Antibody Fv design against EthD

The target was the ethyl tert-butyl ether degradation protein EthD from Helotiales, in a sequence that may represent one domain of it.

Target sequence: MASQEIVVTLLYPATEKFDMNYYLTSHMATVEKQFTPTGLTKWQVVKAAPDTGYSTVCHLWFKSKEAADECFASAGNIMADIPNYTDVKPVTIGGQVVGGN

Starting Fv: VH: EVQLQESGPSLVKPSQTLSLTCSVTGDSITFYYWSWIRKFPGNKLEYMGYILFLGMTRYHPSLKSRISITRDTSKNQYYLQLNSVTTEDTATYYCARTFDGYWGQGTSVTVSS VL: DIVLTQSPATLSVTPGDSVSLSCRASQSVDNFLHWYQQKSHESPRLLIKYATTRLSGIPSRFSGSGSGTDFTLSINSVETEDFGMYFCQQSKKFPYTFGGGTKLEIK

This is the structural model for those sequences.
Amino acid sequence: MASQEIVVTLLYPATEKFDMNYYLTSHMATVEKQFTPTGLTKWQVVKAAPDTGYSTVCHLWFKSKEAADECFASAGNIMADIPNYTDVKPVTIGGQVVGGN
Amino acid sequence: EVQLQESGPSLVKPSQTLSLTCSVTGDSITFYYWSWIRKFPGNKLEYMGYILFLGMTRYHPSLKSRISITRDTSKNQYYLQLNSVTTEDTATYYCARTFDGYWGQGTSVTVSS
Amino acid sequence: DIVLTQSPATLSVTPGDSVSLSCRASQSVDNFLHWYQQKSHESPRLLIKYATTRLSGIPSRFSGSGSGTDFTLSINSVETEDFGMYFCQQSKKFPYTFGGGTKLEIK
């Protein structure tokens, strides 16, 4: 039986300008505070391996597609914060979780 | 410089479909909120809906049965389709990148027989 | 839907006066409240985002305050180019909604 859970993954293209400390302590703190009541269940930030074309990857787990849609309906402030930590826009992918632990 | 420009008909007959295009230059439409907003006679503003990454859309509940917002990322354009219009849909229609202050000039649409 | 009530509906002032425009929300919108100016035949112009943050290029005589349900746009020493309509807008809960507007006009 497939989970209703979905993951949205944000991949930041490689750049010399990514403030990881701000991202983890300020940006993701805002994301967690704002999205957890509405259905964010987990977040994870990965420093991408060299030569992958990306510098940072963020995974956001939501309890359902409906929860993700509702979270992003109020996420304008979160997206407006991007220039405070990087000069690139993330590539976004996402989908249903179909397995895991 | 991000610029948005609306295009489409200025006159539509009742029961027909209103179709508008927003052409965007200076940024890709693949991220941020790309919205349609309309202003009725009498200065009432209504947020009609948006399209977001992954094709996520939200529509004003009063319009949900009649509205569609779509995009063509290769042309850097997004679109409004409003079905079954009535004279109450007469308004100035704006496209906007919401929360950042980028708005098109607006296009006046009259629904009249 | 969250209703935004703007008052007064019309403010008649002389250039040089300082004014305050009120926006009250039917339920808390935290700081997700924005202020626009719209002059005749122009698009809305975003002045203040998230209750207090002035956009680049907006004169310092404009300021925003408040949180939750009660918000104020202040214009210190109104100038002739400031006359027009002012709208508040919330983005806390979809559908996003606008207030009915305050007309700032010359006395």
């Amino acid at each position: 039986m497939a989970s209703q859970e979905i993951v949205v993954t944000l991949l930041y293209p490689a750049t010399e300008k990514f403030d990881m400390n701000y991202y983890l302590t300020s940006h993701m703190a805002t994301v967690e505070k704002q999205f957890t009541p509405t259905g964010l269940t987990k977040w994870q930030v990965v420093k991408a391996a060299p030569d992958t074309g990306y510098s940072t990857v963020c995974h956001l787990w939501f309890k359902s597609k409906e929860a993700a849609d509702e979270c992003f309906a109020s996420a304008g402030n979160i997206m407006a914060d991007i220039p405070n930590y990087t000069d690139v826009k993330p590539v976004t992918i996402g989908g249903q979780v179909v397995g895991g632990n | 410089e991000v610029q948005l420009q609306e295009s489409g008909p200025s006159l539509v007959k009742p029961s027909q479909t209103l179709s508008l295009t927003c052409s965007v230059t200076g940024d890709s439409i693949t991220f941020y909120y790309w919205s349609w907003i309309r202003k009725f006679p009498g200065n009432k503003l209504e947020y009609m809906g948006y399209i977001l990454f992954l094709g996520m859309t939200r529509y004003h509940p009063s319009l949900k049965s009649r509205i569609s917002i779509t995009r063509d990322t290769s042309k850097n354009q997004y679109y409004l389709q409003l079905n079954s219009v009535t004279t109450e849909d007469t308004a100035t229609y704006y496209c906007a990148r919401t929360f950042d202050g980028y708005w098109g000039q607006g296009t006046s649409v009259t629904v009249s027989s | 839907d969250i209703v935004l009530t703007q008052s007064p509906a019309t403010l008649s002032v002389t250039p040089g006066d300082s004014v305050s425009l009120s926006c009250r929300a039917s339920q808390s919108v935290d700081n997700f409240l924005h202020w626009y100016q719209q002059k005749s035949h122009e698009s809305p112009r975003l002045l203040i985002k998230y209750a207090t943050t002035r956009l680049s290029g907006i004169p310092s005589r404009f300021s925003g305050s408040g949180s939750g349900t009660d918000f104020t746009l202040s214009i210190n020493s109104v100038e002739t180019e400031d006359f027009g309509m002012y709208f508040c807008q919330q983005s806390k809960k979809f559908p996003y909604t606008f207030g009915g507007g305050t007309k700032l006009e010359i006395k």

The site comprised a helical stretch from Ala68 to Ile82, a loop carrying Lys89 and Pro90, and strand residues including Val8 and Thr92 to Gly94. Antibody residues are marked HC (heavy chain) or LC (light chain) and numbered sequentially along each chain; unmarked residues belong to the target. All structures and changes in binding described here were computed, and none was checked by experiment. Each trial modified the parent, meaning the best design up to that point.

1. HC Gly55Glu, in CDR-H2, gave a better predicted binder and became the parent. Neither glycine nor glutamate made lasting contact with the target, so the contacts did not explain the gain.

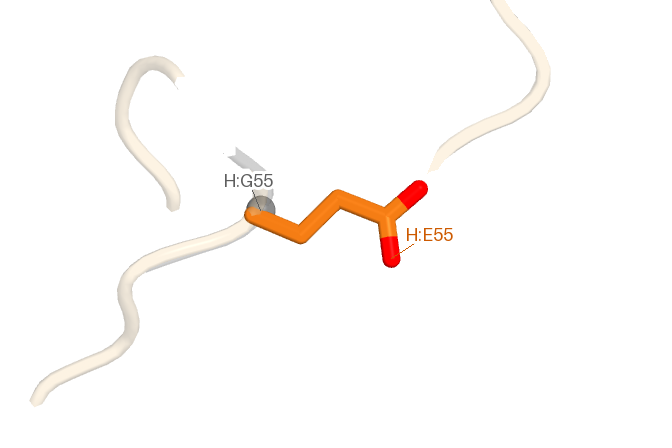
HC Gly55Glu is shown with the old side chain in gray and the new in orange; target residues, blue in close-ups, are too distant to appear here. Only one of the repeated predictions is pictured each time, with dashes for its possible hydrogen bonds; some don't hold up in repeat predictions, and the text doesn't count them.

2. HC Asp100Ser, in CDR-H3, left predicted binding about the same and was not kept. Neither side chain engaged the target consistently, suggesting that this negative charge mattered little to the interface.

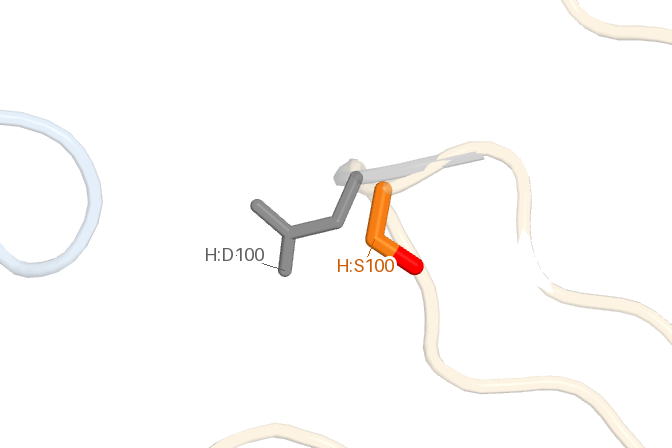
HC Asp100Ser is shown with no target residue near enough to draw.

3. With HC Tyr33Leu, in CDR-H1, the design was expected to be a much weaker binder, and the parent stayed. The tyrosine had hydrogen-bonded to the backbone of Phe72 and Ala75 while lying against both residues, Gly76 and Met79. The variant could not be placed reliably on the target. Leucine lacks both the hydroxyl and the broad ring, and probably could fill neither role.

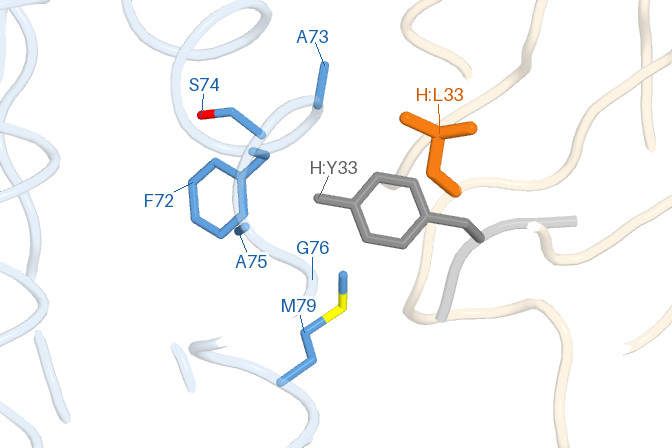
HC Tyr33Leu is shown beside target Phe72, Ala75, Gly76 and Met79.

4. Combining HC Tyr33Leu with HC Phe53Trp, in CDR-H2, produced a far poorer predicted binder, which was discarded. HC Phe53 had rested against Phe72, Met79 and Thr92, sharing a hydrophobic patch with HC Tyr33. No dependable binding arrangement emerged. Since the leucine mutation alone had already caused a large loss, the effect of tryptophan remained unknown.

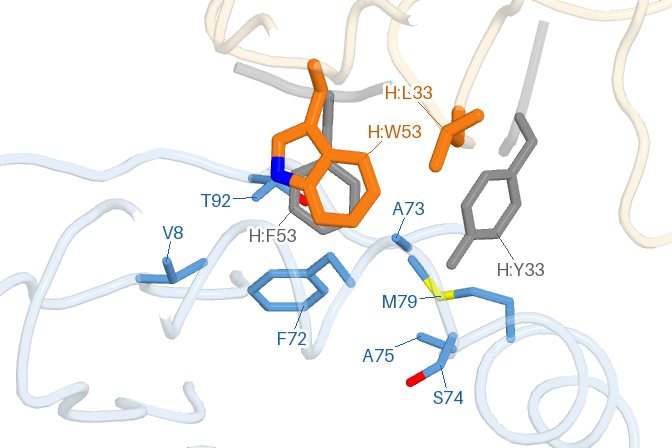
HC Tyr33Leu and HC Phe53Trp are shown near target Val8, Phe72, Ala75, Met79 and Thr92.

5. HC Leu52Ile, in CDR-H2, made a poorer predicted binder and was dropped. Leucine had touched Phe72 and Met79, whereas isoleucine reached only Phe72. New contacts from HC Met56 to Ala68 and Asp69 did not compensate. The two isomers are similarly hydrophobic, so shape was the likely cause: isoleucine branches closer to the backbone.

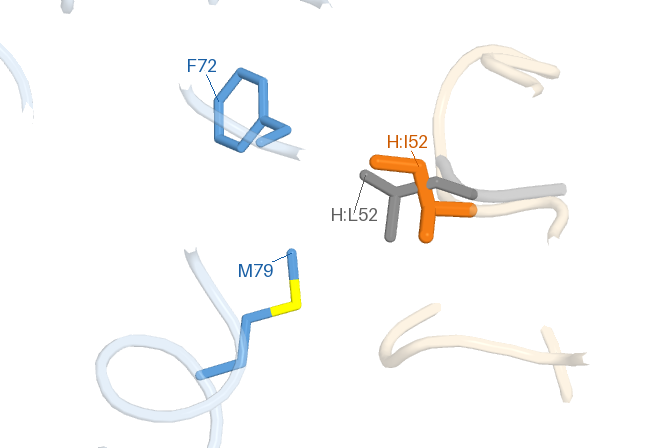
HC Leu52Ile is shown next to target Phe72 and Met79.

6. LC Tyr50Phe, in CDR-L2, yielded a better predicted binder and was carried forward. Tyrosine had leaned on Asn77 and hydrogen-bonded to its backbone. Phenylalanine gave up that bond but lay across Gly76, Asn77 and Ala80. Small helical residues leave a shallow surface, which may have suited a ring with no hydroxyl to accommodate. Elsewhere, the HC Ser28 backbone gained a hydrogen bond to Lys89, HC Phe31 reached Leu10, and HC Tyr33 lost its bond to Ala75.

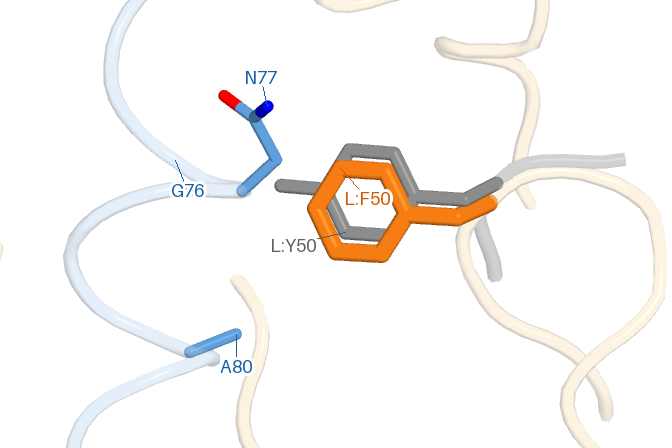
LC Tyr50Phe is shown with target Gly76, Asn77 and Ala80.

7. The variant carrying HC Tyr32Asp in CDR-H1 and HC Gly101Asp in CDR-H3 was expected to be a stronger binder and became the parent. HC Tyr32 had only grazed Met79 and Lys89, while HC Asp32 formed a salt bridge with Lys89. HC position 101 had no persistent contact before or after. HC Phe31 also gained contact with Thr92, although positively charged HC Arg97 now lay near Lys89, the HC Ser28 bond disappeared, and HC Tyr33 stopped touching Ala75. The salt bridge was a plausible source of the gain, but neither mutation was tested alone.

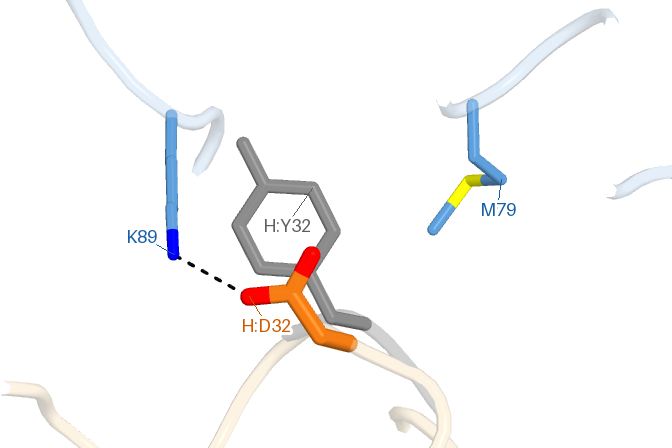
HC Tyr32Asp is shown near target Met79 and Lys89.

8. HC Asp32Gln together with HC Phe53Ser gave a far poorer predicted binder, so the parent was retained. Neutral glutamine replaced the salt bridge to Lys89 with a hydrogen bond. The small, polar serine still touched Thr92 but no longer covered Phe72 or Met79. HC Phe31 lost contact with Thr92, and a hydrogen bond from the LC Lys92 backbone to Ser74 disappeared. Lost charge pairing and lost hydrophobic cover could both have contributed.

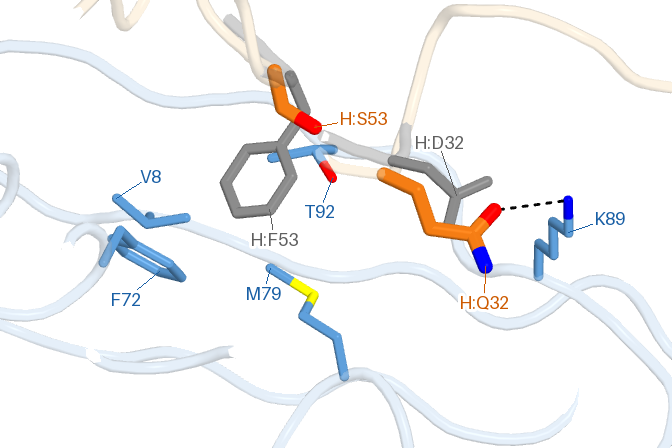
HC Asp32Gln and HC Phe53Ser are shown among target Phe72, Met79, Lys89 and Thr92.

9. The reversion LC Phe50Tyr resulted in a poorer predicted binder and was not adopted. Tyrosine hydrogen-bonded to the backbone of Gly76 and Asn77, but its packing shrank to Asn77 alone, and the LC Lys92 bond to Ser74 was lost. As in trial 6, broad contact along the helix appeared to be worth more than the hydroxyl's bonds.

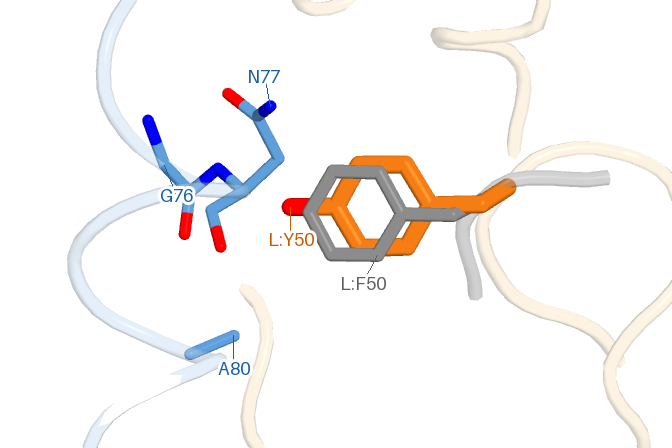
LC Phe50Tyr is shown beside target Gly76, Asn77 and Ala80.

10. With LC Phe50Val, the Fv was expected to be a weaker binder, and phenylalanine stayed. Valine held none of the ring's contacts with Gly76, Asn77 and Ala80. Contacts from HC Leu54 to Thr92, HC Arg58 to Ala73 and LC Lys92 to Ser74 also went. Being nonpolar was apparently not enough without the length to reach the helix.

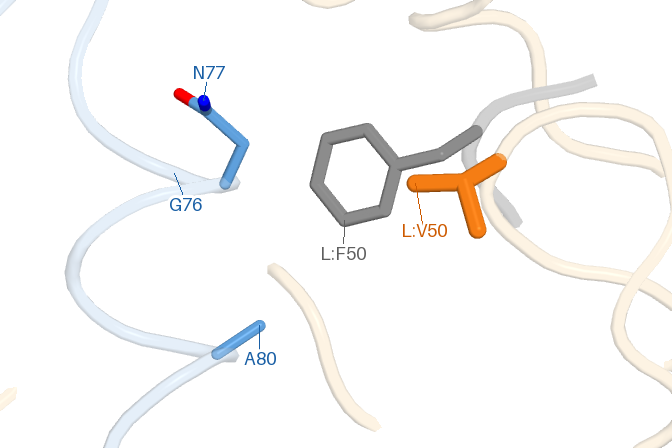
LC Phe50Val is shown with target Gly76, Asn77 and Ala80.

11. HC Leu52Trp made a far poorer predicted binder and was rejected. Leucine sat against Phe72 in this parent, and the variant had no convincing placement on the target. The bulky indole probably could not fit where several HC side chains already converged on Phe72.

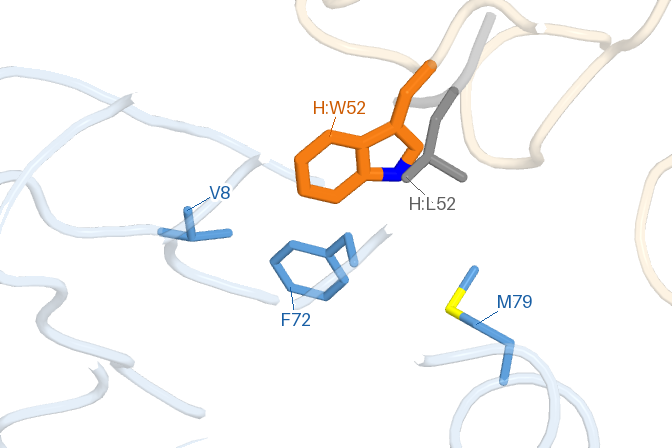
HC Leu52Trp is overlaid on the parent's pose near target Val8, Phe72 and Met79.

12. HC Tyr33Leu, repeated on the current parent, again gave a far poorer predicted binder and was dropped. The tyrosine by then bonded only to the Phe72 backbone and touched Phe72 and Met79, yet replacing it still left the binding arrangement uncertain. The mutations adopted since trial 3 had apparently not made it dispensable.

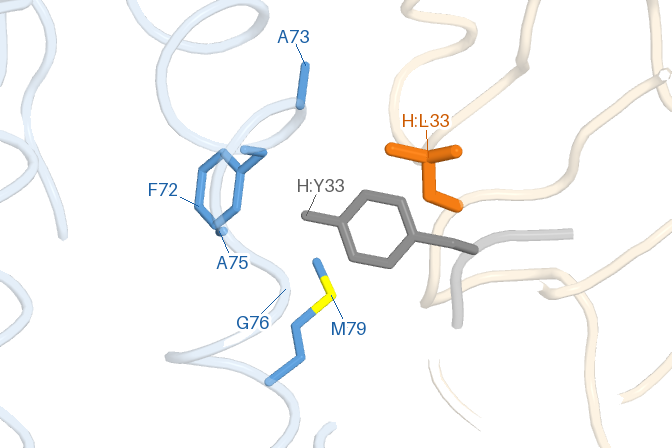
HC Tyr33Leu is shown near target Phe72, Ala73, Ala75, Gly76 and Met79.

13. The design with HC Leu52Asp and the CDR-H3 mutation HC Phe99Ile was expected to be a much weaker binder and was set aside. In the parent, HC Leu52 met Phe72 and HC Phe99 covered Gly76; the variant's contacts could not be assigned reliably. A charge beside the hydrophobic patch could have been costly, as could losing a flat ring over glycine, but the two effects were not separated.

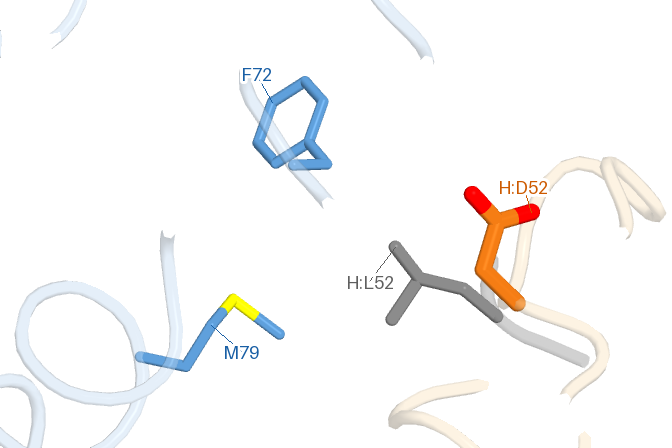
HC Leu52Asp is superimposed on the parent's pose beside target Phe72 and Met79.

14. Pairing HC Phe53Ile with HC Arg97Asp, in CDR-H3, produced a far poorer predicted binder, leaving the parent unchanged. HC Phe53 had spanned Phe72, Met79 and Thr92, and HC Arg97 had lain close to the like-charged Lys89. No trustworthy complex was obtained. Reversing the charge could in principle have eased repulsion, but any benefit may have been outweighed by losing the ring or by disturbing the base of CDR-H3.

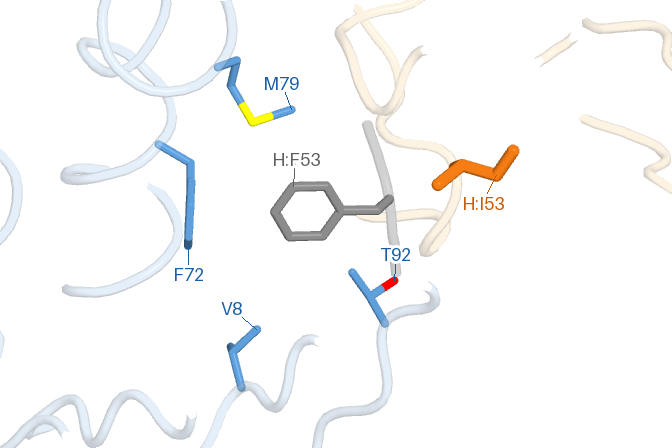
HC Phe53Ile is overlaid on the parent's pose with target Val8, Phe72, Met79 and Thr92.

15. HC Leu54Gln, in CDR-H2, led to a far poorer predicted binder and was not kept. Leucine had nestled against the strand residues Val8, Thr92, Ile93 and Gly94, whereas the variant found no well-defined position. This surface probably needed nonpolar cover, since burying an amide without hydrogen-bond partners is costly.

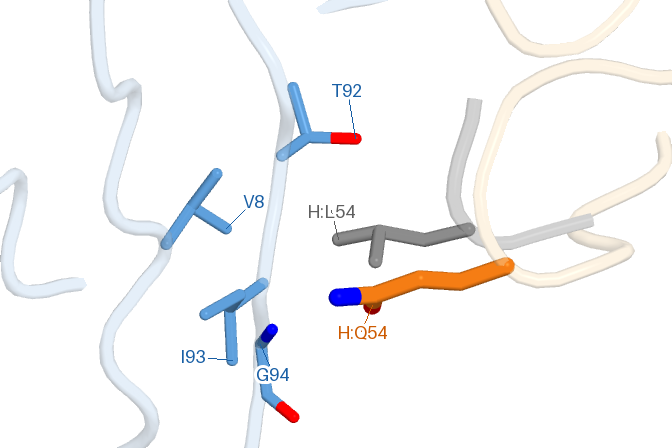
HC Leu54Gln is laid onto the parent's pose near target Val8, Thr92, Ile93 and Gly94.

16. HC Met56Val, in CDR-H2, gave a comparable predicted binder, and the parent stood. Valine kept the contact with Phe72 and added Asp69. HC Tyr33 shifted its packing from Phe72 to Ala75 and Gly76, while HC Arg58 lost Ala73 and LC Lys92 lost its bond to Ser74. These gains and losses may have roughly cancelled.

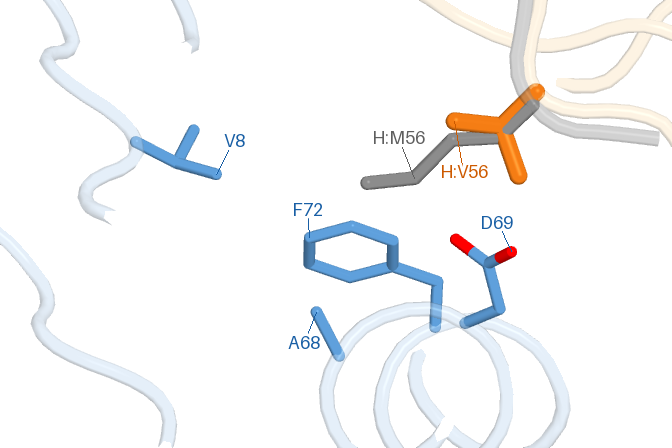
HC Met56Val is shown with target Val8, Ala68, Asp69 and Phe72.

The best design overall came from trial 7 and carried HC Tyr32Asp, HC Gly55Glu, HC Gly101Asp and LC Tyr50Phe. It was expected to be a much stronger binder than the starting Fv, and its interface was modeled with confidence.

Final Fv: VH: EVQLQESGPSLVKPSQTLSLTCSVTGDSITFDYWSWIRKFPGNKLEYMGYILFLEMTRYHPSLKSRISITRDTSKNQYYLQLNSVTTEDTATYYCARTFDDYWGQGTSVTVSS VL: DIVLTQSPATLSVTPGDSVSLSCRASQSVDNFLHWYQQKSHESPRLLIKFATTRLSGIPSRFSGSGSGTDFTLSINSVETEDFGMYFCQQSKKFPYTFGGGTKLEIK

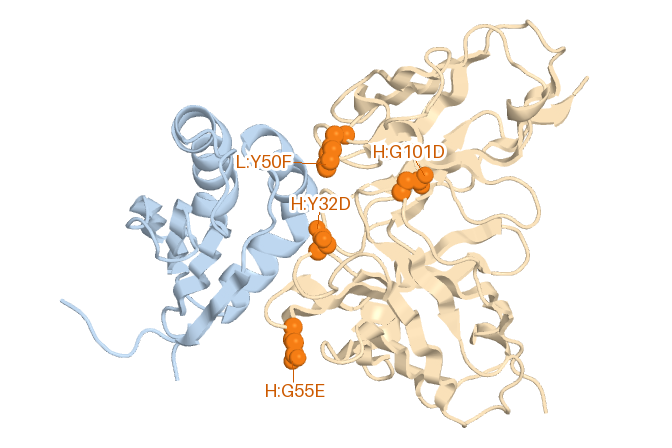
The final complex is shown with the target in pale blue, the Fv in pale orange and side chains that differ from the start as orange spheres.

Taken together, the predictions favored close hydrophobic cover of Phe72, Met79 and the adjoining strands. That meant tyrosine at HC 33, which also bonded to the target backbone, and leucines at HC 52 and HC 54. Phenylalanine at HC 53 probably belonged to this core, though it was only changed in double mutants. Along Gly76 to Ala80, the predictions preferred a plain aromatic ring at LC 50 to either tyrosine or valine. At Lys89 they appeared to favor acidic partners, with HC Asp32 joining HC Asp27, although that contribution was never isolated. Glutamate at HC 55 helped without a steady contact, while HC 56 tolerated valine and HC 100 serine. The changes to avoid were replacing the HC 33 ring with leucine, adding bulk or branching near the backbone at HC 52, and putting a polar side chain at HC 54.